Designing an antibody Fv against the pksF carrier domain

The target, the carrier domain of reducing polyketide synthase pksF from Alternaria solani: QATDIVVEAIQTQLSSLLVVSKDDIDSQRAIYRYGVDSLVAVEMRNWFSKAIGADVGTADIMSDISIWLLAVKVAGKS

The starting Fv: VH: EVQLVESGGGLVKPGGSLRLSCAASGFTFSDADMNWVRQAPGKGLEWVGRINTKAAGAPTDYAAPVKGRFTISRDDSKNTLYLQMNSLKSEDTAVYYCTTYDVSDDTGEPVEYWGQGTLVTVSS VL: QSVLTQPPSVSGAPGQRVTISCTGSSSNSELGGYVYWYQQLPGTAPKLIIYGKNNRPSGVPDRFSASKSGPSASLAITGLQAEDEADYYCQSNHYNGEYLAVFGTGTKVTVL

Predicted complex (target, then binder):
Amino acid sequence: QATDIVVEAIQTQLSSLLVVSKDDIDSQRAIYRYGVDSLVAVEMRNWFSKAIGADVGTADIMSDISIWLLAVKVAGKS
Amino acid sequence: EVQLVESGGGLVKPGGSLRLSCAASGFTFSDADMNWVRQAPGKGLEWVGRINTKAAGAPTDYAAPVKGRFTISRDDSKNTLYLQMNSLKSEDTAVYYCTTYDVSDDTGEPVEYWGQGTLVTVSS
Amino acid sequence: QSVLTQPPSVSGAPGQRVTISCTGSSSNSELGGYVYWYQQLPGTAPKLIIYGKNNRPSGVPDRFSASKSGPSASLAITGLQAEDEADYYCQSNHYNGEYLAVFGTGTKVTVL
């Protein structure tokens, strides 16, 4: 499904930005919980725009919304 | 413009307590995650901990040497970040900085802010 | 405990190139993805000079650059100038059940 593809992409990008195993990234938890700070959030926003084509603000990336819910929002534009 | 001003440093005996404050102005404090970083005299930088926004539930993270002894809190009504330091040890002697990053609306690049630091000396 | 090891000092004459290494000390094959670099002039707070893979904030000269290969990162200063005399720190973000920001041990750059 589109949501699952976006979840996998987020997990892959987080493991490239941080020292964390992709397998340890639970989609029911927020990105912030994995050690994203404001600098990493800027990189994530730019990645969403360039790689996914989604306009995701740094406030959403730093929020307590789960990776899965964020993926629903990104995928659910159709 | 943006200012971060630390205060509350001083001389304290081992086992004592001290509360540092970081007064913030010139930006929307309630939207910012905040960090404490310390530097012992003549030594390198050491991250102490962080606190996220109240909107995110104000979660905190701490470096291992201070976990259980230090508590970071924030009061958004006063634009102030706090560091409560308990059970102080000589190795806690350092200049303590509060820091944050923001994103420039004009360029999209990160903008860093650091305070001037406040000295904590733990000595008998 | 996580440690990012840097040489204690490097030196060079004006106009020369110096490099500062930053190496993880654990079994991790990666140095935390992105590595940030800070400059600290004497008596001042640190200043961010490299973020992301090799991005410079506005006002940082292009003679500063960074690279990363496996567990090691490097900051290069070309065209060394007297005002580059400072302490330099790398920093990475790590997660193994909890968040940790790790600074390097620091390198003093001396301009001869």

The site spanned the target's helices and loops around Tyr32 to Arg45, with nearby patches at Val19 and Met62. Initially, the Fv gathered several side chains around target Leu39, while its VH CDR-H2 lay against target Tyr32. Numbering is sequential along each chain. All structures and effects here were computed, and none was measured at the bench.

1. Swapping VL Tyr95 to Ser gave a far better predicted binder. In CDR-L3, the tyrosine had rested against target Arg33 and Tyr34, whereas serine hydrogen-bonded to the backbone of target Val19. The Fv shifted, adding a backbone bond from VL Gly32 to Val19 and a salt bridge from VH Asp61 to Arg33. A small hydroxyl probably let the loops settle together. This became the template.

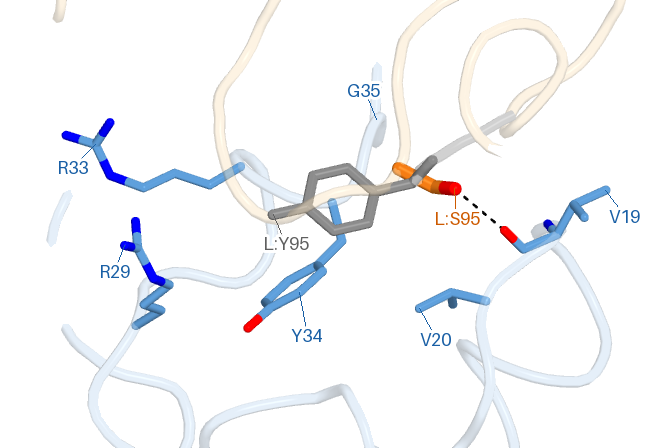
VL Tyr95 (gray) to Ser (orange), with target residues including Val19, Arg33 and Tyr34 in blue. Throughout, dashed lines are the polar contacts of just the one model drawn; the text counts only contacts that most of the models share.

2. VH Asp33 to Trp was predicted to be harmful. This CDR-H1 aspartate had only grazed target Ser38 and Met62. The indole lay against target Tyr32 and Met62, but VL Ser95 lost its bond to Val19, suggesting that the bulk disturbed the fit elsewhere.

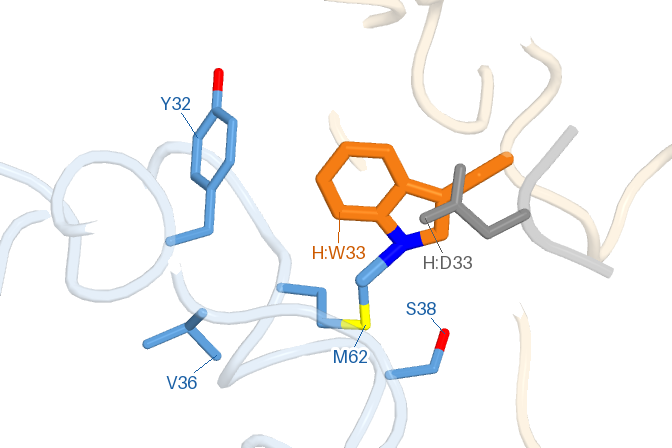
VH Asp33 to Trp, with target Tyr32, Ser38 and Met62.

3. With VL His94 to Gln, predicted binding was weaker. The CDR-L3 histidine had bonded backbone to backbone with target Gly35, while glutamine kept no steady contact. The Fv moved, and VL Gly32 and Ser95 lost their bonds to target Val19. The histidine ring may have supported the loop's shape.

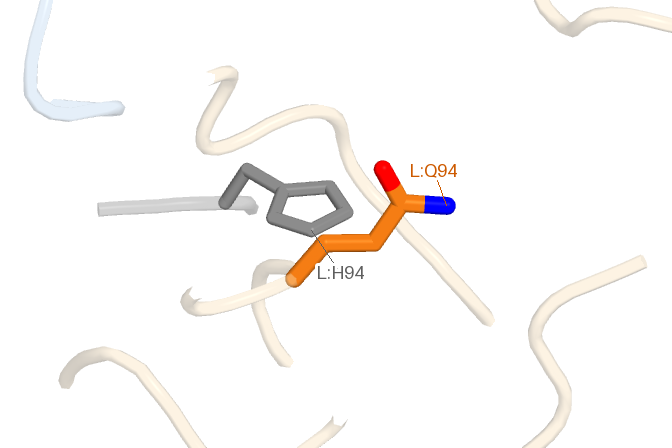
VL His94 to Gln, with no target residue near enough to draw.

4. The VL Gly33 to Lys mutant was expected to be a much weaker binder. Glycine in CDR-L1 had merely brushed target Leu18. Lysine reached target Ser16 and Leu17, but the Fv shifted and lost its backbone bonds to target Val19 and Gly35. A long side chain here apparently pulled the loop out of register.

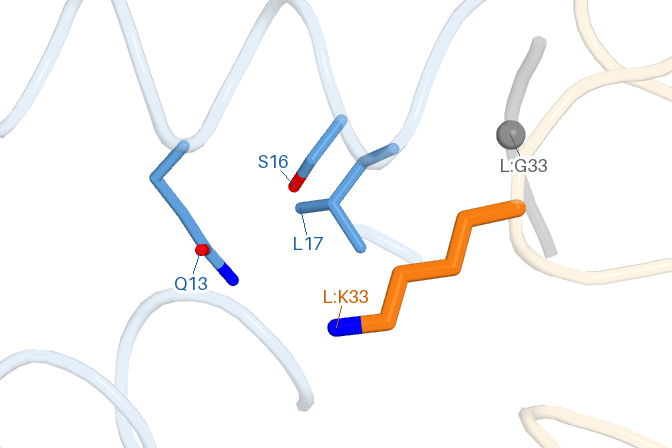
VL Gly33 to Lys, with target Gln13, Ser16 and Leu17.

5. VH Tyr101 to Leu was predicted to be helpful. The CDR-H3 tyrosine had hardly reached target Ser38, leucine made no steady contact, and VL Tyr36 came away from target Leu39. The contacts did not explain the gain. This mutant became the template.

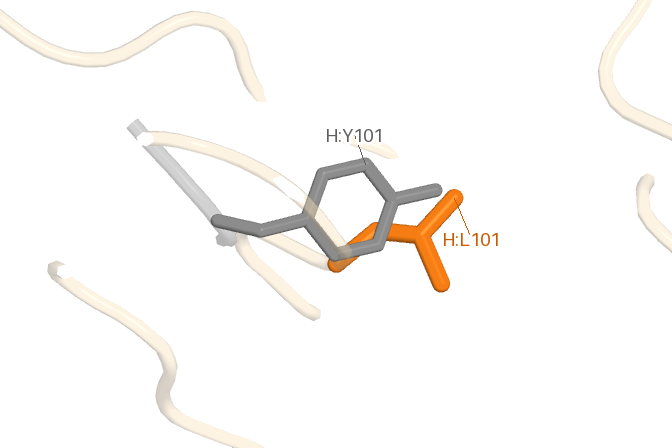
VH Tyr101 to Leu, with no target residue within drawing range.

6. VH Asp33 to Trp, on this new template, made a far poorer predicted binder. Tryptophan again covered target Tyr32 and Met62, where aspartate had only skimmed Met62. However, VH Ala56 lost Met62 and VH Asp61 lost its hydrogen bond to Tyr32. The ring seemingly displaced existing contacts.

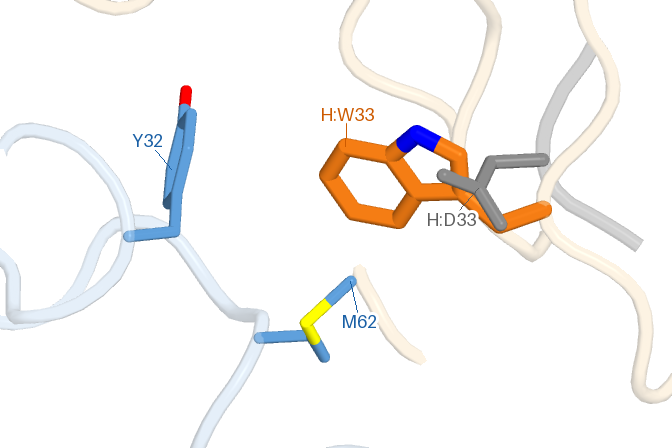
VH Asp33 to Trp, with target Tyr32 and Met62.

7. VL Leu31 to Phe weakened predicted binding. Either side chain at this CDR-L1 position made only glancing contact with target Val19, so the aromatic ring added nothing, and the contacts left the loss unexplained.

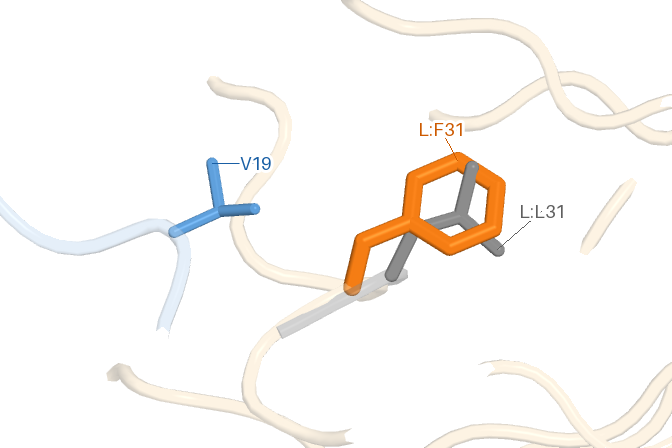
VL Leu31 to Phe, with target Val19.

8. VH Ser104 to Gly was predicted to be very harmful. The serine had no steady target contact, yet the mutant could not be placed reliably on the target. Glycine frees the backbone, so it may have disrupted a shape that CDR-H3 needed.

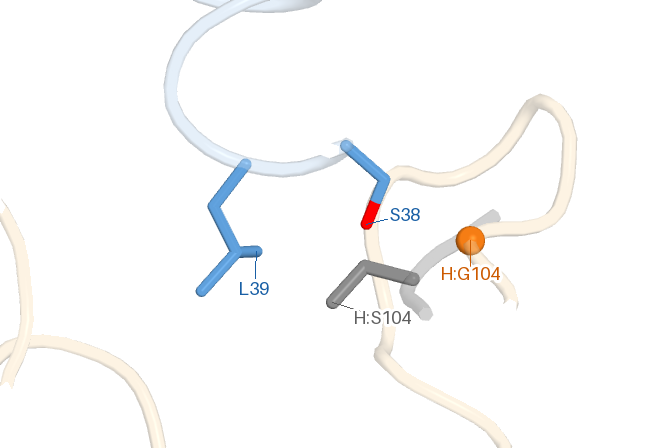
VH Ser104 to Gly, with target Ser38 and Leu39.

9. After swapping VH Ala56 to Ile, predicted binding was much weaker. The CDR-H2 alanine had nestled against target Ala59 and Met62, while isoleucine sat on Met62 and Ser63. The salt bridge from VH Asp61 to target Arg33 disappeared, as did VL contacts with target Gly35. The branched side chain probably wedged the partners apart.

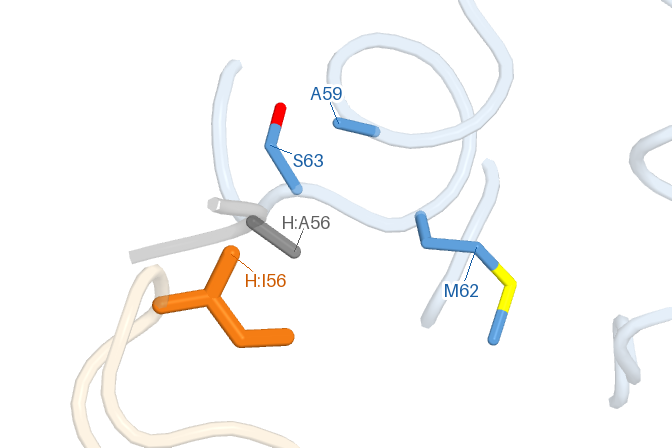
VH Ala56 to Ile, with target Ala59, Met62 and Ser63.

10. VH Gly108 to Arg together with VL Leu31 to Val gave a far poorer predicted binder. The original residues had lain at the fringes of target Leu39 and Val19, respectively. The double mutant had no trustworthy binding position, and neither swap could be blamed individually.

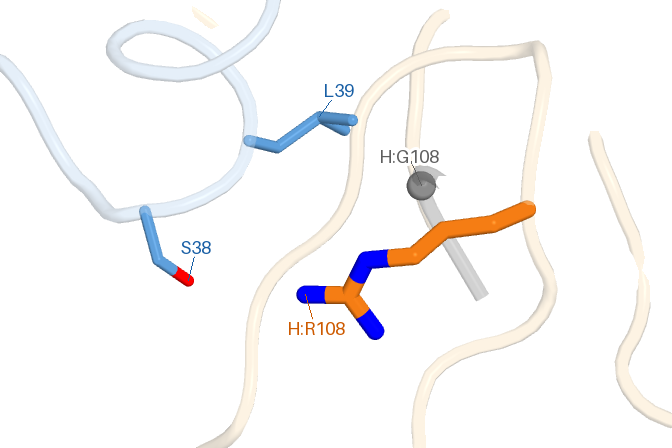
VH Gly108 to Arg, laid onto the template's pose, with target Ser38 and Leu39.

11. VH Ser104 to Gln was expected to make a much weaker binder. Unlike serine, glutamine leaned on target Ser38 and Leu39, but VH Ala56 lost target Ala59 and Met62. With both smaller and larger replacements faring badly, serine probably helped set how CDR-H3 sat.

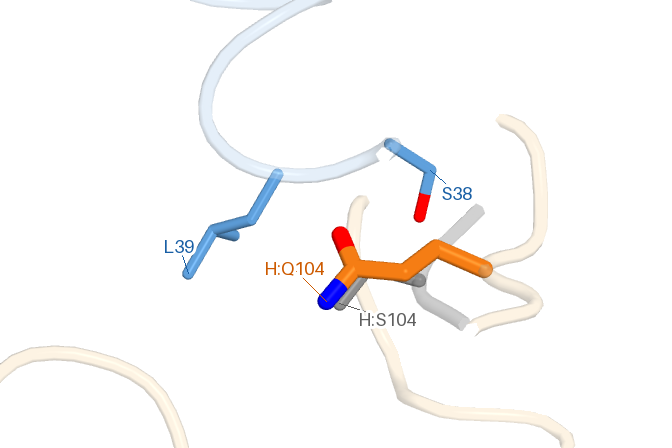
VH Ser104 to Gln, with target Ser38 and Leu39.

12. VH Asp105 to Glu strengthened predicted binding. The CDR-H3 aspartate had just skirted target Val42. Glutamate formed a salt bridge with target Arg45, bonded to it through its own backbone, and hydrogen-bonded to target Thr58. VL Tyr36 also regained target Leu39. The extra methylene likely brought the same charge within reach of the arginine. This became the template.

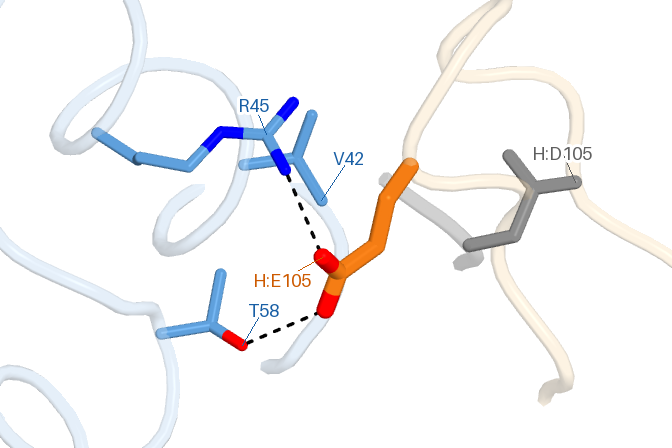
VH Asp105 to Glu, with target Val42, Arg45 and Thr58.

13. VL Ser95 to Pro was predicted to be strongly harmful. Proline touched target Val20 but could not donate serine's hydrogen bond to Val19. The backbone bonds from VL Gly32 to Val19 and VL His94 to target Gly35 also went. Taken with the original tyrosine, this suggested that the position needed a small hydrogen-bond donor.

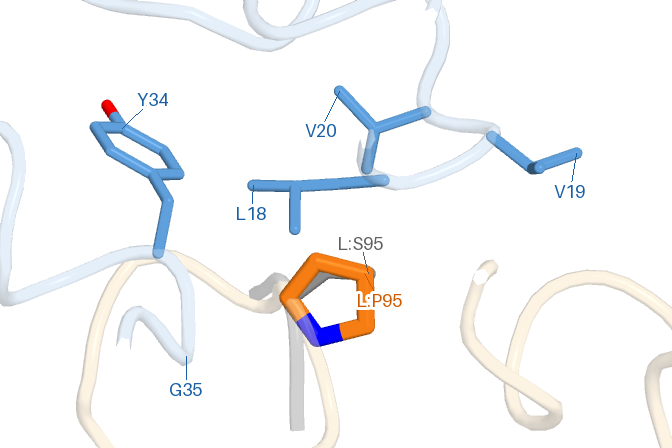
VL Ser95 to Pro, with target Val19, Val20 and Gly35.

14. The VL Tyr36 to Ile mutant was a much poorer predicted binder. Isoleucine preserved this CDR-L1 position's contact with target Leu39 but lost tyrosine's hydrogen bond to target Asp37. VH Ala56 also left target Ala59 and Met62. Hydrophobic contact alone was apparently insufficient beside that carboxylate.

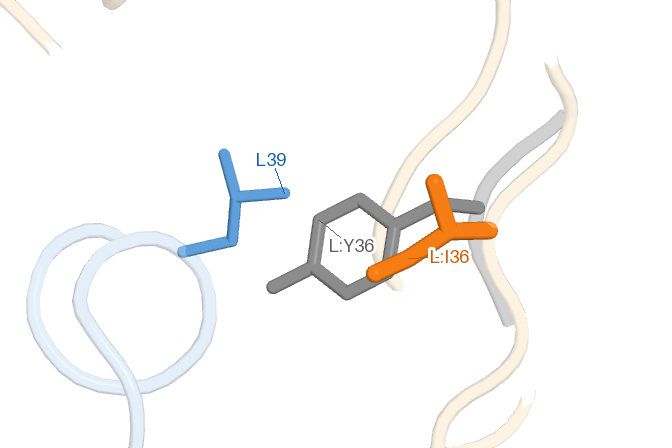
VL Tyr36 to Ile, with target Leu39.

15. With VH Arg50 to Lys and VL Asn96 to Gly together, predicted binding was stronger. Lysine in CDR-H2 lay on target Tyr32 as arginine had, and CDR-L3 position 96 stayed marginal to target Tyr34. Elsewhere, VH Asp33 bonded to target Ser38, VH Asn52 bonded to the Met62 backbone and VH Val103 reached Val42, while VL backbone bonds to target Gly35 and Arg33 were lost. Neither swap could be credited alone, and both were kept.

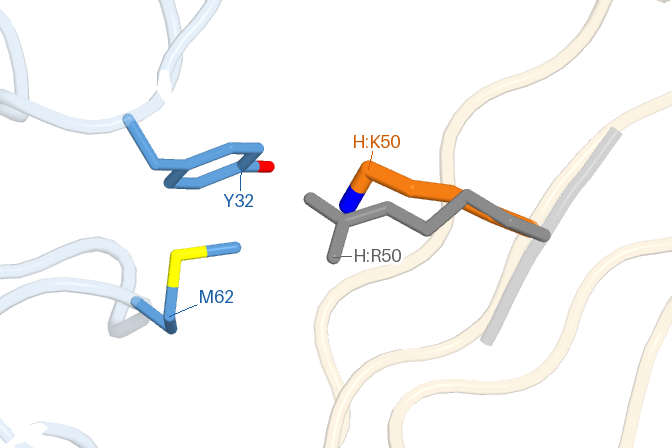
VH Arg50 to Lys, with target Tyr32 and Met62.

That last mutant was the best overall and a far better predicted binder than the start, with a confidently modelled interface. It carried VH Lys50, Leu101 and Glu105, plus VL Ser95 and Gly96.

Final sequence: VH: EVQLVESGGGLVKPGGSLRLSCAASGFTFSDADMNWVRQAPGKGLEWVGKINTKAAGAPTDYAAPVKGRFTISRDDSKNTLYLQMNSLKSEDTAVYYCTTLDVSEDTGEPVEYWGQGTLVTVSS VL: QSVLTQPPSVSGAPGQRVTISCTGSSSNSELGGYVYWYQQLPGTAPKLIIYGKNNRPSGVPDRFSASKSGPSASLAITGLQAEDEADYYCQSNHSGGEYLAVFGTGTKVTVL

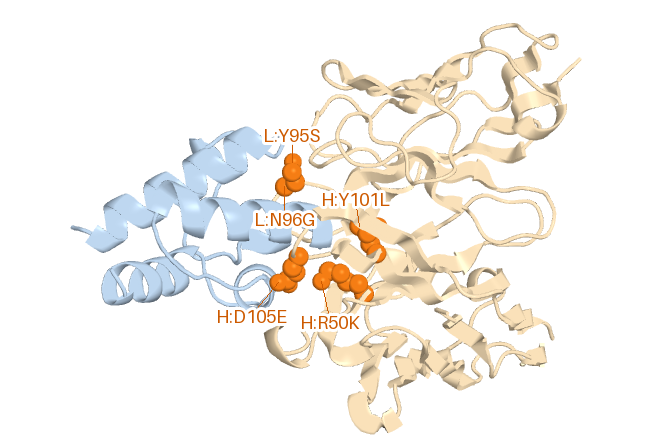
The final complex, with the target pale blue, the Fv pale orange and the changed side chains as orange spheres.

The predictions favored polar anchors around a modest hydrophobic patch. They preferred a small hydrogen-bond donor at VL 95 for the target Val19 backbone, a long acidic side chain at VH 105 for target Arg45, and tyrosine at VL 36 for target Asp37. In the final model, VH Asp61 and VL Glu98 paired with target Arg33, VH Lys50 and VL Tyr99 flanked target Tyr32, and VH Val103 and VL Tyr34 covered target Leu39.

They also favored keeping VH Asp33, VH Ala56 and VL Gly33 small, retaining VH Ser104 and VL His94, and using leucine over tyrosine at VH 101. The main things to avoid were proline at VL 95 and larger side chains that gained local contact while the Fv lost its hold on target Val19, Gly35 or the Ala59 and Met62 patch.